The surface that this antibody Fv covered on its target, a bacterial MaoC-like domain-containing protein, had two parts: a group of loops, lying mostly under the heavy chain, and a neighbouring patch of strands under the light chain. All structures and outcomes described here were computed predictions, and none was tested by experiment.

Target sequence: MAINIEIGQEIPGLSKTAFSPIEQDARNPIHTDEYAQKQGMQGALVPGSTLLSYMLEMLYNTFEEKWLHSGKINISFIGGGAVNGDQITTHGKIKSIDPQEGGNRITLDLWMENQDGVKIMVGEASCLR

Starting antibody, numbered sequentially along each chain: VH: EVQLVESGGGLVQPGGSLRLSCAASGFTISGRTIHWVRQAPGKGLEWVASIIIGTGYTSYADSVKGRFTISADTSKNTAYLQMNSLRAEDTAVYYCARLMPGALQYWGQGTLVTVSS VL: DIQMTQSPSSLSASVGDRVTITCRASQSIIEFLAWYQQKPGKAPKLLIYSADKLQSGVPSRFSGSRSGTDFTLTISSLQPEDFATYYCQQGLTLSGTFGQGTKVEIK

Predicted complex (target, then binder):
């Protein structure tokens, strides 16, 4: 499977309905439906690790084994995260292509948005190609 | 049709309080993101506060942090800005606006708050 | 906080002129910049989002561009209804700060 790598191009992103199955027995009560109702939230807060896993899935789908061996990622959680039921999209946009030993290092801008376009995760990744 | 209507502005003494309302129609605010933006007379736009109603996440400009509280009542389809310890520099027209993917698409007409000793 | 430095603060132009307004972000905001137009006594109106995407109903003489952290709004041929104040706003974080505005006046 060949992909075109050009600066400004987005890699294939993911669409997810955010969900955490640990809603009633969370070590952190903010991940329960009970807490959400008490705070007026529409659903339980999804763990940051679950959101990160969506981003990592996107990267693996494009870079495959190269991601596992040469991938680097740095992200920040912003915008208050997500609750169960939020519609989440992941994005990676090629920012630079730099020659290195073992090929070209592809650097991407990363972001994750909710249904309103709020950025809830932002960052950068790189991977040899 | 999407509409936002601000109310609750008026004249208030320094140190006083006001509560602004942003009544929404044409959409349900549950799960949506609402912003308050203000504009002092003859000045530019200043972001004040935001709420993601679904998560309850709020964010405030440094100039109002600790004094202003943004909130929402989904049963009334209305967002609020509680303004306490008001200062002369808070004098402005206050707009509420709805975030759409990309930017603030829908704005209310604004409500004037005047803080004068 | 992400600071938006907008220039110029004002300009004078004639109908038919090409007008360029710039904003610089203090850090990367990717493409997430919006441009607004505001006329006296009115709420702001969205023109451009995501740096270069034209909002529905906005005339095609308006365009936006990005180079790194520098963003530009261009009006290709200024019309009488375009005399207004223009603002940029970063849309990466929820704390969407505005540039200070650019007033476009009749020469």
């Amino acid at each position: 499977m060949a992909i075109n790598i050009e600066i400004g191009q987005e890699i294939p992103g993911l669409s997810k309905t955010a969900f955490s199955p640990i809603e009633q027995d969370a070590r952190n009560p903010i991940h329960t439906d009970e807490y959400a109702q008490k705070q007026g939230m529409q659903g339980a807060l999804v763990p940051g690790s679950t959101l990160l896993s969506y981003m990592l899935e996107m990267l693996y789908n494009t870079f495959e084994e190269k991601w596992l061996h040469s991938g680097k990622i740095n992200i920040s959680f912003i915008g208050g995260g997500a609750v169960n039921g939020d519609q989440i999209t992941t994005h990676g946009k090629i920012k630079s292509i730099d020659p290195q030993e073992g090929g070209n290092r592809i650097t991407l801008d990363l972001w994750m948005e909710n249904q309103d376009g709020v950025k809830i995760m932002v960052g950068e990744a790189s991977c040899l190609r | 049709e999407v509409q936002l209507v601000e109310s609750g502005g008026g004249l208030v003494q320094p140190g006083g309080s006001l509560r602004l309302s942003c009544a929404a129609s044409g959409f349900t605010i549950s799960g949506r993101t609402i912003h308050w933006v203000r504009q002092a007379p003859g000045k530019g736009l200043e972001w004040v506060a935001s709420i993601i109603i679904g998560t309850g996440y709020t964010s405030y400009a440094d100039s109002v942090k600790g004094r202003f509280t943004i909130s929402a009542d989904t049963s009334k389809n209305t967002a609020y800005l509680q303004m306490n310890s008001l200062r002369a520099e808070d004098t402005a027209v206050y707009y509420c606006a709805r975030l759409m993917p990309g930017a603030l698409q829908y704005w209310g007409q604004g409500t004037l708050v005047t803080v004068s000793s | 906080d992400i600071q938006m430095t907008q220039s110029p603060s004002s300009l004078s132009a004639s109908v038919g002129d090409r007008v360029t307004i710039t904003c610089r972000a203090s850090q990367s905001i990717i493409e997430f910049l919006a441009w607004y137009q505001q006329k006296p006594g009115k709420a702001p109106k969205l023109l451009i989002y995501s740096a270069d995407k034209l909002q529905s109903g906005v005339p095609s003489r308006f365009s936006g561009s990005r180079s790194g952290t520098d963003f530009t709004l261009t009006i290709s041929s200024l019309q009488p209804e375009d005399f207004a104040t223009y603002y940029c706003q970063q849309g990466l974080t929820l704390s969407g700060t505005f540039g200070q505005g650019t007033k476009v006046e009749i020469k």

At the outset, target D116 formed a salt bridge with heavy-chain R32 and hydrogen bonds with heavy-chain T33. Heavy-chain Y57 lay against target G79 and G80, while the backbone of heavy-chain G54 paired with that of target Q42. Light-chain I30, F32, L92 and L94 together covered target D109, W111, V118, K119 and V122, and light-chain E31 formed a salt bridge with target K93.

Round 1 made the change heavy-chain Y57L, and the predicted consequence for complex formation was a large loss. The tyrosine in CDR-H2 had rested on target G79 and G80; with leucine, the complex could not be modelled reliably. Glycines leave their backbone exposed, and a flat ring probably covered it better than a branched side chain could. The parent sequence was kept.

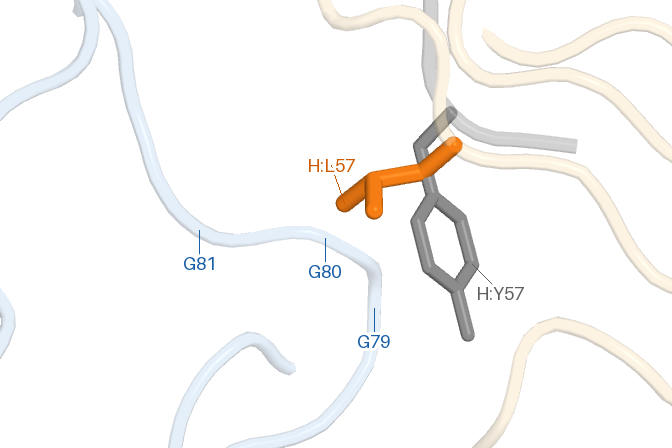
Heavy-chain Y57L laid onto the parent's pose, with the old side chain in gray, the new one in orange, and target G79, G80 and G81 in blue. Here and below, any dashes link polar atoms that lie close in one sampled model; the text follows the consensus of the predictions, so the two can differ.

In round 2, the heavy-chain T55N variant was expected to bind more tightly than the parent sequence. Threonine at this CDR-H2 position had packed against target A82, whereas asparagine only brushed target M41, G80, G81, A82, V83 and D86. An amide may have suited the exposed loop backbone, but no firm new contact explained the gain. T55N entered the parent sequence.

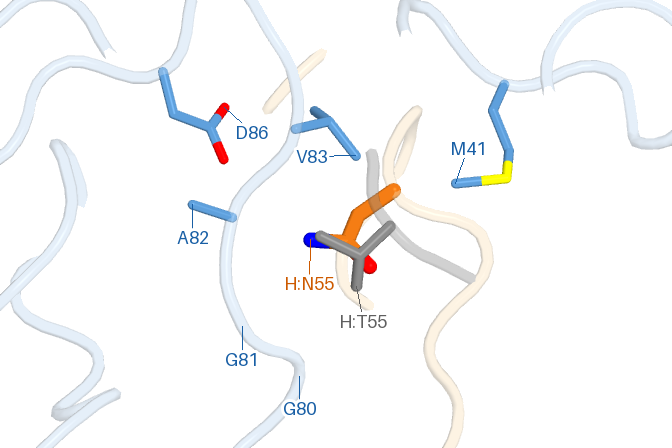
Heavy-chain T55N beside target M41, G80, G81, A82, V83 and D86.

The antibody bearing light-chain G91S, in round 3, was predicted to engage the target about as tightly as the parent sequence. Glycine and serine alike only grazed target K119 from CDR-L3, so the added hydroxyl apparently found no partner. The change was not kept.

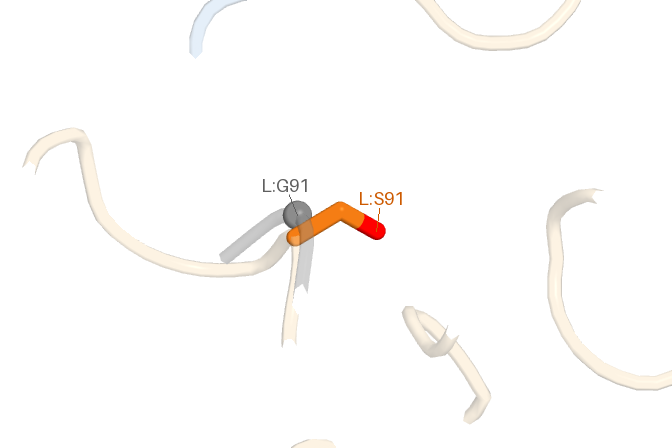
Light-chain G91S, with no target residue close enough to be drawn.

Following heavy-chain G56P in round 4, the target was predicted to be bound less well than by the parent sequence. A faint contact with target M41 disappeared, as did the backbone hydrogen bond from heavy-chain G54 to target Q42 and the packing of light-chain L92 against target V122. Proline restricts backbone angles that glycine leaves free, and it may have reshaped CDR-H2. Glycine stayed.

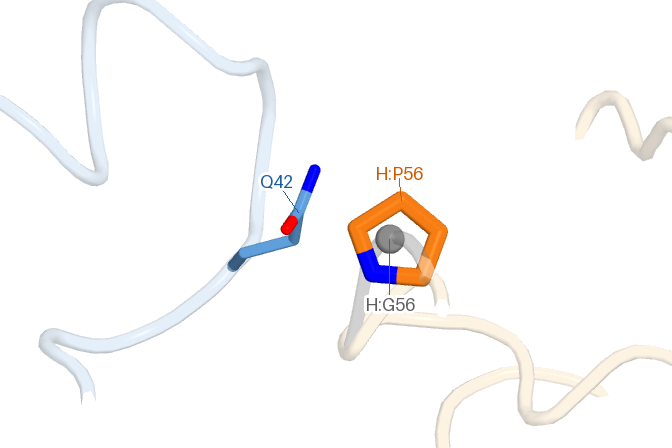
Heavy-chain G56P beside target Q42.

Round 5 evaluated heavy-chain I53V, and the computed effect on binding was neutral. Isoleucine had made no lasting contact, and valine only just reached target Q42, which suggested that this CDR-H2 side chain contributed little to the interface. The parent sequence stood.

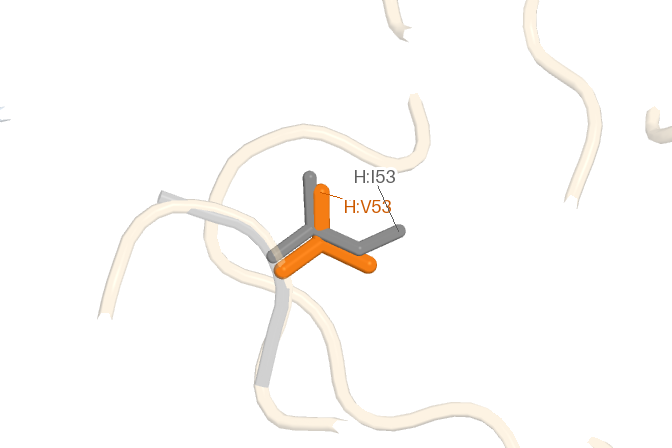
Heavy-chain I53V, with no target residue near enough to be shown.

For light-chain L94A in round 6, the model suggested that affinity remained about where it had been. Shortening this CDR-L3 side chain removed its packing against target V118, and heavy-chain T33 lost its packing there too. Meanwhile heavy-chain I52 settled against target G79, and heavy-chain N55 hydrogen-bonded to that glycine's backbone and packed against target G80. Gains and losses may have cancelled. Leucine was retained.

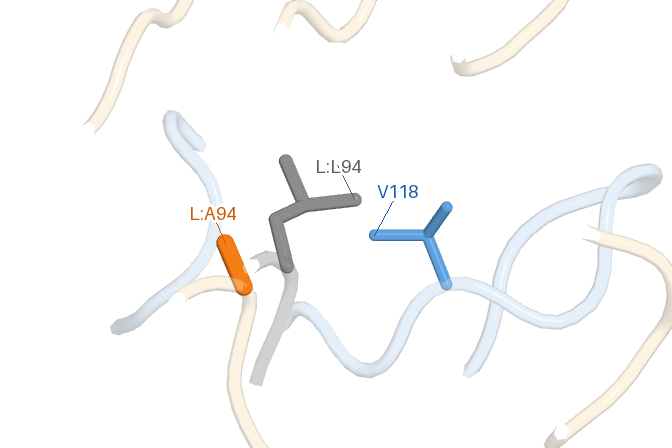
Light-chain L94A beside target V118.

Round 7 introduced heavy-chain G56E, and the modelled consequence for binding was a large loss. Glycine had lightly touched target M41, but the variant gave no dependable pose from which to read contacts. Since proline had also fared poorly, this position probably needed either glycine's backbone freedom or its small size. The change was dropped.

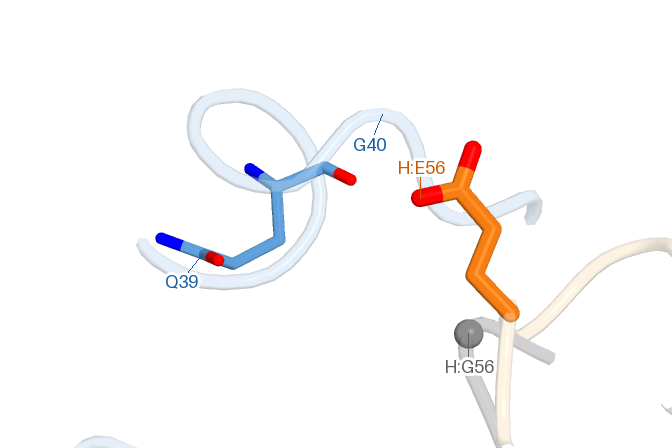
Heavy-chain G56E laid onto the parent's pose, near target Q39 and G40.

In round 8, the heavy-chain Y57K variant was expected to bind more weakly than the parent sequence. Lysine still lay against target G80 but gave up target G79, which heavy-chain I52 took over. Light-chain L92 and L94 also lost their packing against target V122 and V118, respectively. Neither lysine nor leucine had made up for the tyrosine, consistent with a preference for a broad aromatic face over the glycines. Tyrosine stayed.

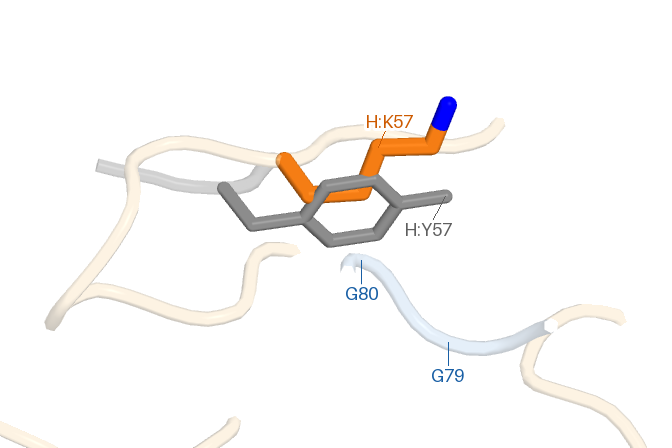
Heavy-chain Y57K beside target G79 and G80.

The antibody bearing light-chain L92M, in round 9, was predicted to engage the target far less tightly than the parent sequence. Leucine in CDR-L3 had packed against both target K119 and V122; methionine kept only the latter. New contacts appeared elsewhere: heavy-chain S30 hydrogen-bonded to target Q42, while heavy-chain I52 packed against target G79 and heavy-chain N55 bonded to its backbone. Branched leucine may have fitted better than flexible methionine, although the contacts did not explain so large a loss. The change was discarded.

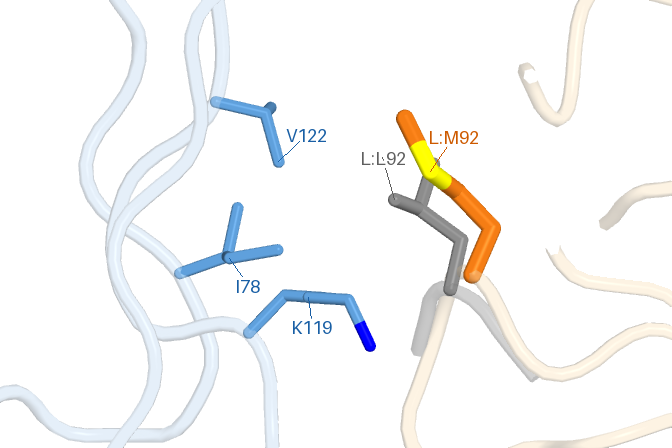
Light-chain L92M beside target I78, K119 and V122.

Following heavy-chain T33V in round 10, the target was predicted to be bound far worse than by the parent sequence. This CDR-H1 threonine had hydrogen-bonded to target D116 through both backbone and side chain while resting on target V118. Valine, similar in shape but with a methyl in place of the hydroxyl, packed against both residues and made neither bond. Covering a carboxylate while removing its hydrogen-bond partners was the likely cost. Threonine was kept.

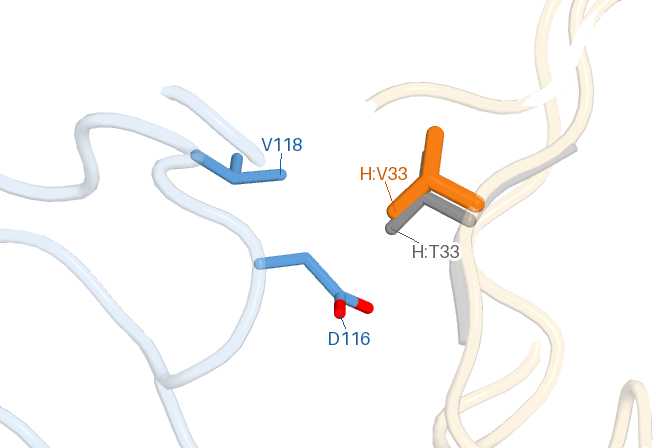
Heavy-chain T33V beside target D116 and V118.

Round 11 assessed heavy-chain P101S, and the predicted effect on binding was favorable. Proline in CDR-H3 had simply leaned on target D116. Serine made a backbone-to-backbone hydrogen bond with that residue, and neighbouring heavy-chain G102 gained another. Proline lacks a backbone NH and stiffens a loop, so the benefit plausibly came from freeing the main chain more than from adding a hydroxyl. P101S joined T55N in the parent sequence.

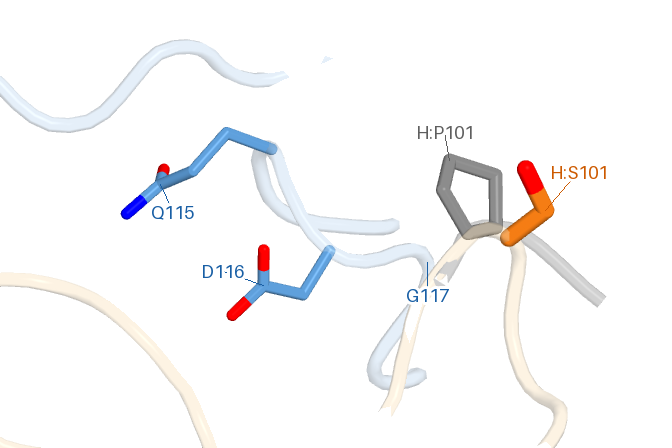
Heavy-chain P101S beside target Q115, D116 and G117.

In round 12, the model suggested that light-chain E31D left affinity essentially unchanged. Aspartate, one methylene shorter than glutamate, preserved the salt bridge from CDR-L1 to target K93, whose long, flexible side chain could presumably reach either acid. The parent sequence kept glutamate.

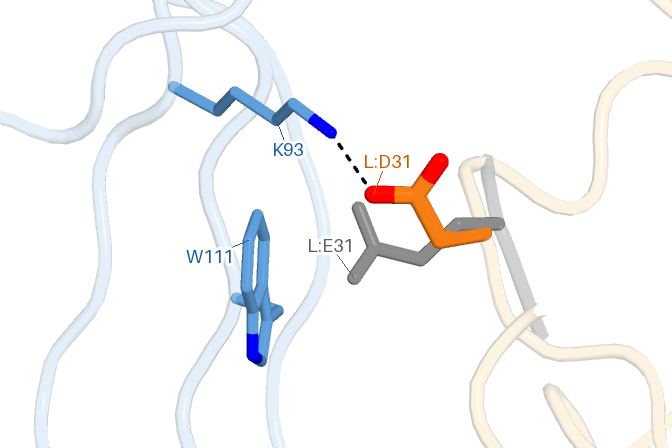
Light-chain E31D beside target K93 and W111.

Round 13 repeated heavy-chain T33V on the updated parent sequence, and the predicted consequence for complex formation was a loss. Both hydrogen bonds to target D116 vanished again, and valine only skimmed target D116 and V118. Heavy-chain G31 lost its backbone hydrogen bond to target Q115, and heavy-chain L99 shifted from target V118 to D116. The penalty was milder than in round 10, perhaps because CDR-H3 now helped to hold this target loop. Threonine remained.

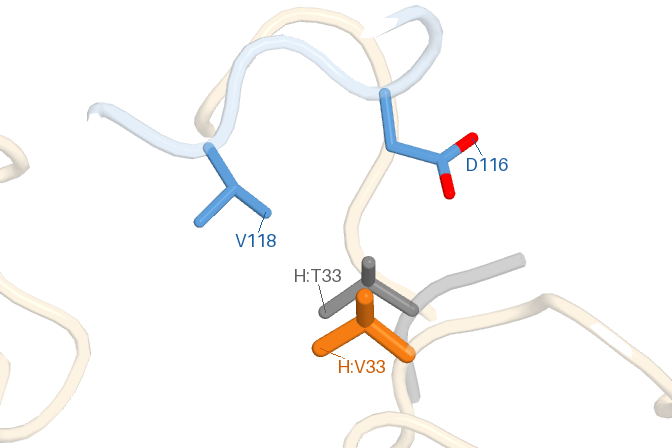
Heavy-chain T33V in the round 13 variant, with target D116 and V118.

In round 14, the light-chain D52S variant was expected to bind about as tightly as the parent sequence. Neither residue at this CDR-L2 position kept up any contact with the target, so the charge appeared to matter little. The change was not carried forward.

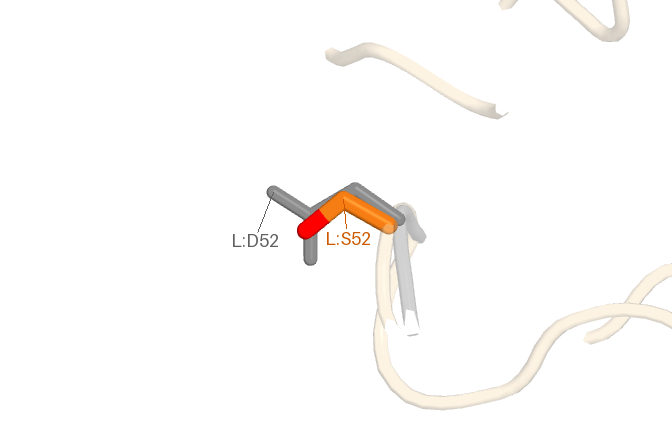
Light-chain D52S, with no target residue close enough to appear.

The antibody bearing light-chain G91S, retried in round 15, was predicted to engage the target about as tightly as the parent sequence. Serine again made only glancing contact with target K119, as glycine did. Heavy-chain L99 exchanged its packing against target V118 for target D116, with no evident net effect. Glycine was retained.

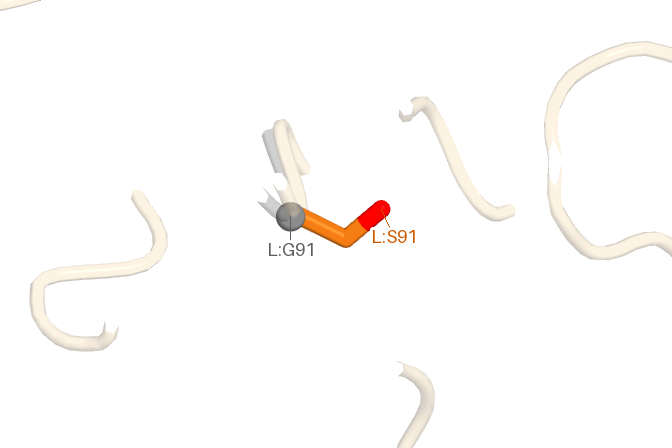
Light-chain G91S in the round 15 variant, with no target residue near enough to be drawn.

Following heavy-chain T28S in round 16, the target was predicted to be bound about as well as by the parent sequence. Neither side chain at this CDR-H1 position made a persistent contact. Heavy-chain L99 lost its packing against target V118, which again suggested that this contact was dispensable. The change was not adopted.

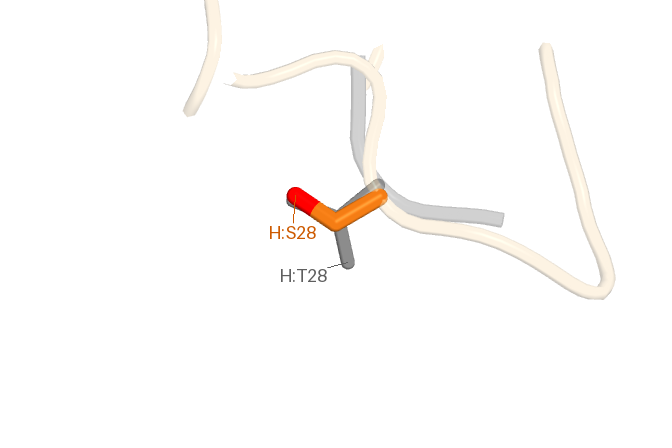
Heavy-chain T28S, with no target residue close enough to be shown.

The best design carried heavy-chain T55N and P101S. Its interface was modelled with confidence, and it was predicted to bind far better than the starting antibody.

Final sequence: VH: EVQLVESGGGLVQPGGSLRLSCAASGFTISGRTIHWVRQAPGKGLEWVASIIIGNGYTSYADSVKGRFTISADTSKNTAYLQMNSLRAEDTAVYYCARLMSGALQYWGQGTLVTVSS VL: DIQMTQSPSSLSASVGDRVTITCRASQSIIEFLAWYQQKPGKAPKLLIYSADKLQSGVPSRFSGSRSGTDFTLTISSLQPEDFATYYCQQGLTLSGTFGQGTKVEIK

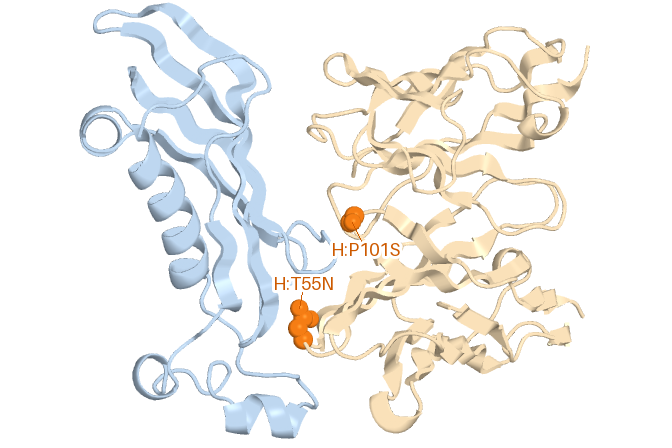
The whole final complex, with the target in pale blue, the antibody in pale orange, and the side chains changed by heavy-chain T55N and P101S as orange spheres.

Taken together, the predictions favored a binder that surrounded target D116 with polar partners: a positive charge at heavy-chain R32, a hydroxyl at heavy-chain T33, and a backbone free to hydrogen-bond at heavy-chain S101 and G102. Over the target's glycine-rich loop they favored an aromatic ring at heavy-chain 57 and asparagine over threonine at heavy-chain 55. Glycine between them seemed to support the bond from heavy-chain G54 to target Q42. On the strands, they favored leucine at light-chain 92 against target V122 and accepted either acid at light-chain 31 opposite target K93. Light-chain I30 and F32 gave target W111 hydrophobic cover, although they, like heavy-chain R32, were never varied.

The substitutions tried at heavy-chain 28 and 53 and at light-chain 52, 91 and 94 made little predicted difference. What the predictions argued against was valine at heavy-chain 33, proline or glutamate at heavy-chain 56, loss of the ring at heavy-chain 57, proline at heavy-chain 101, and even the seemingly conservative methionine at light-chain 92.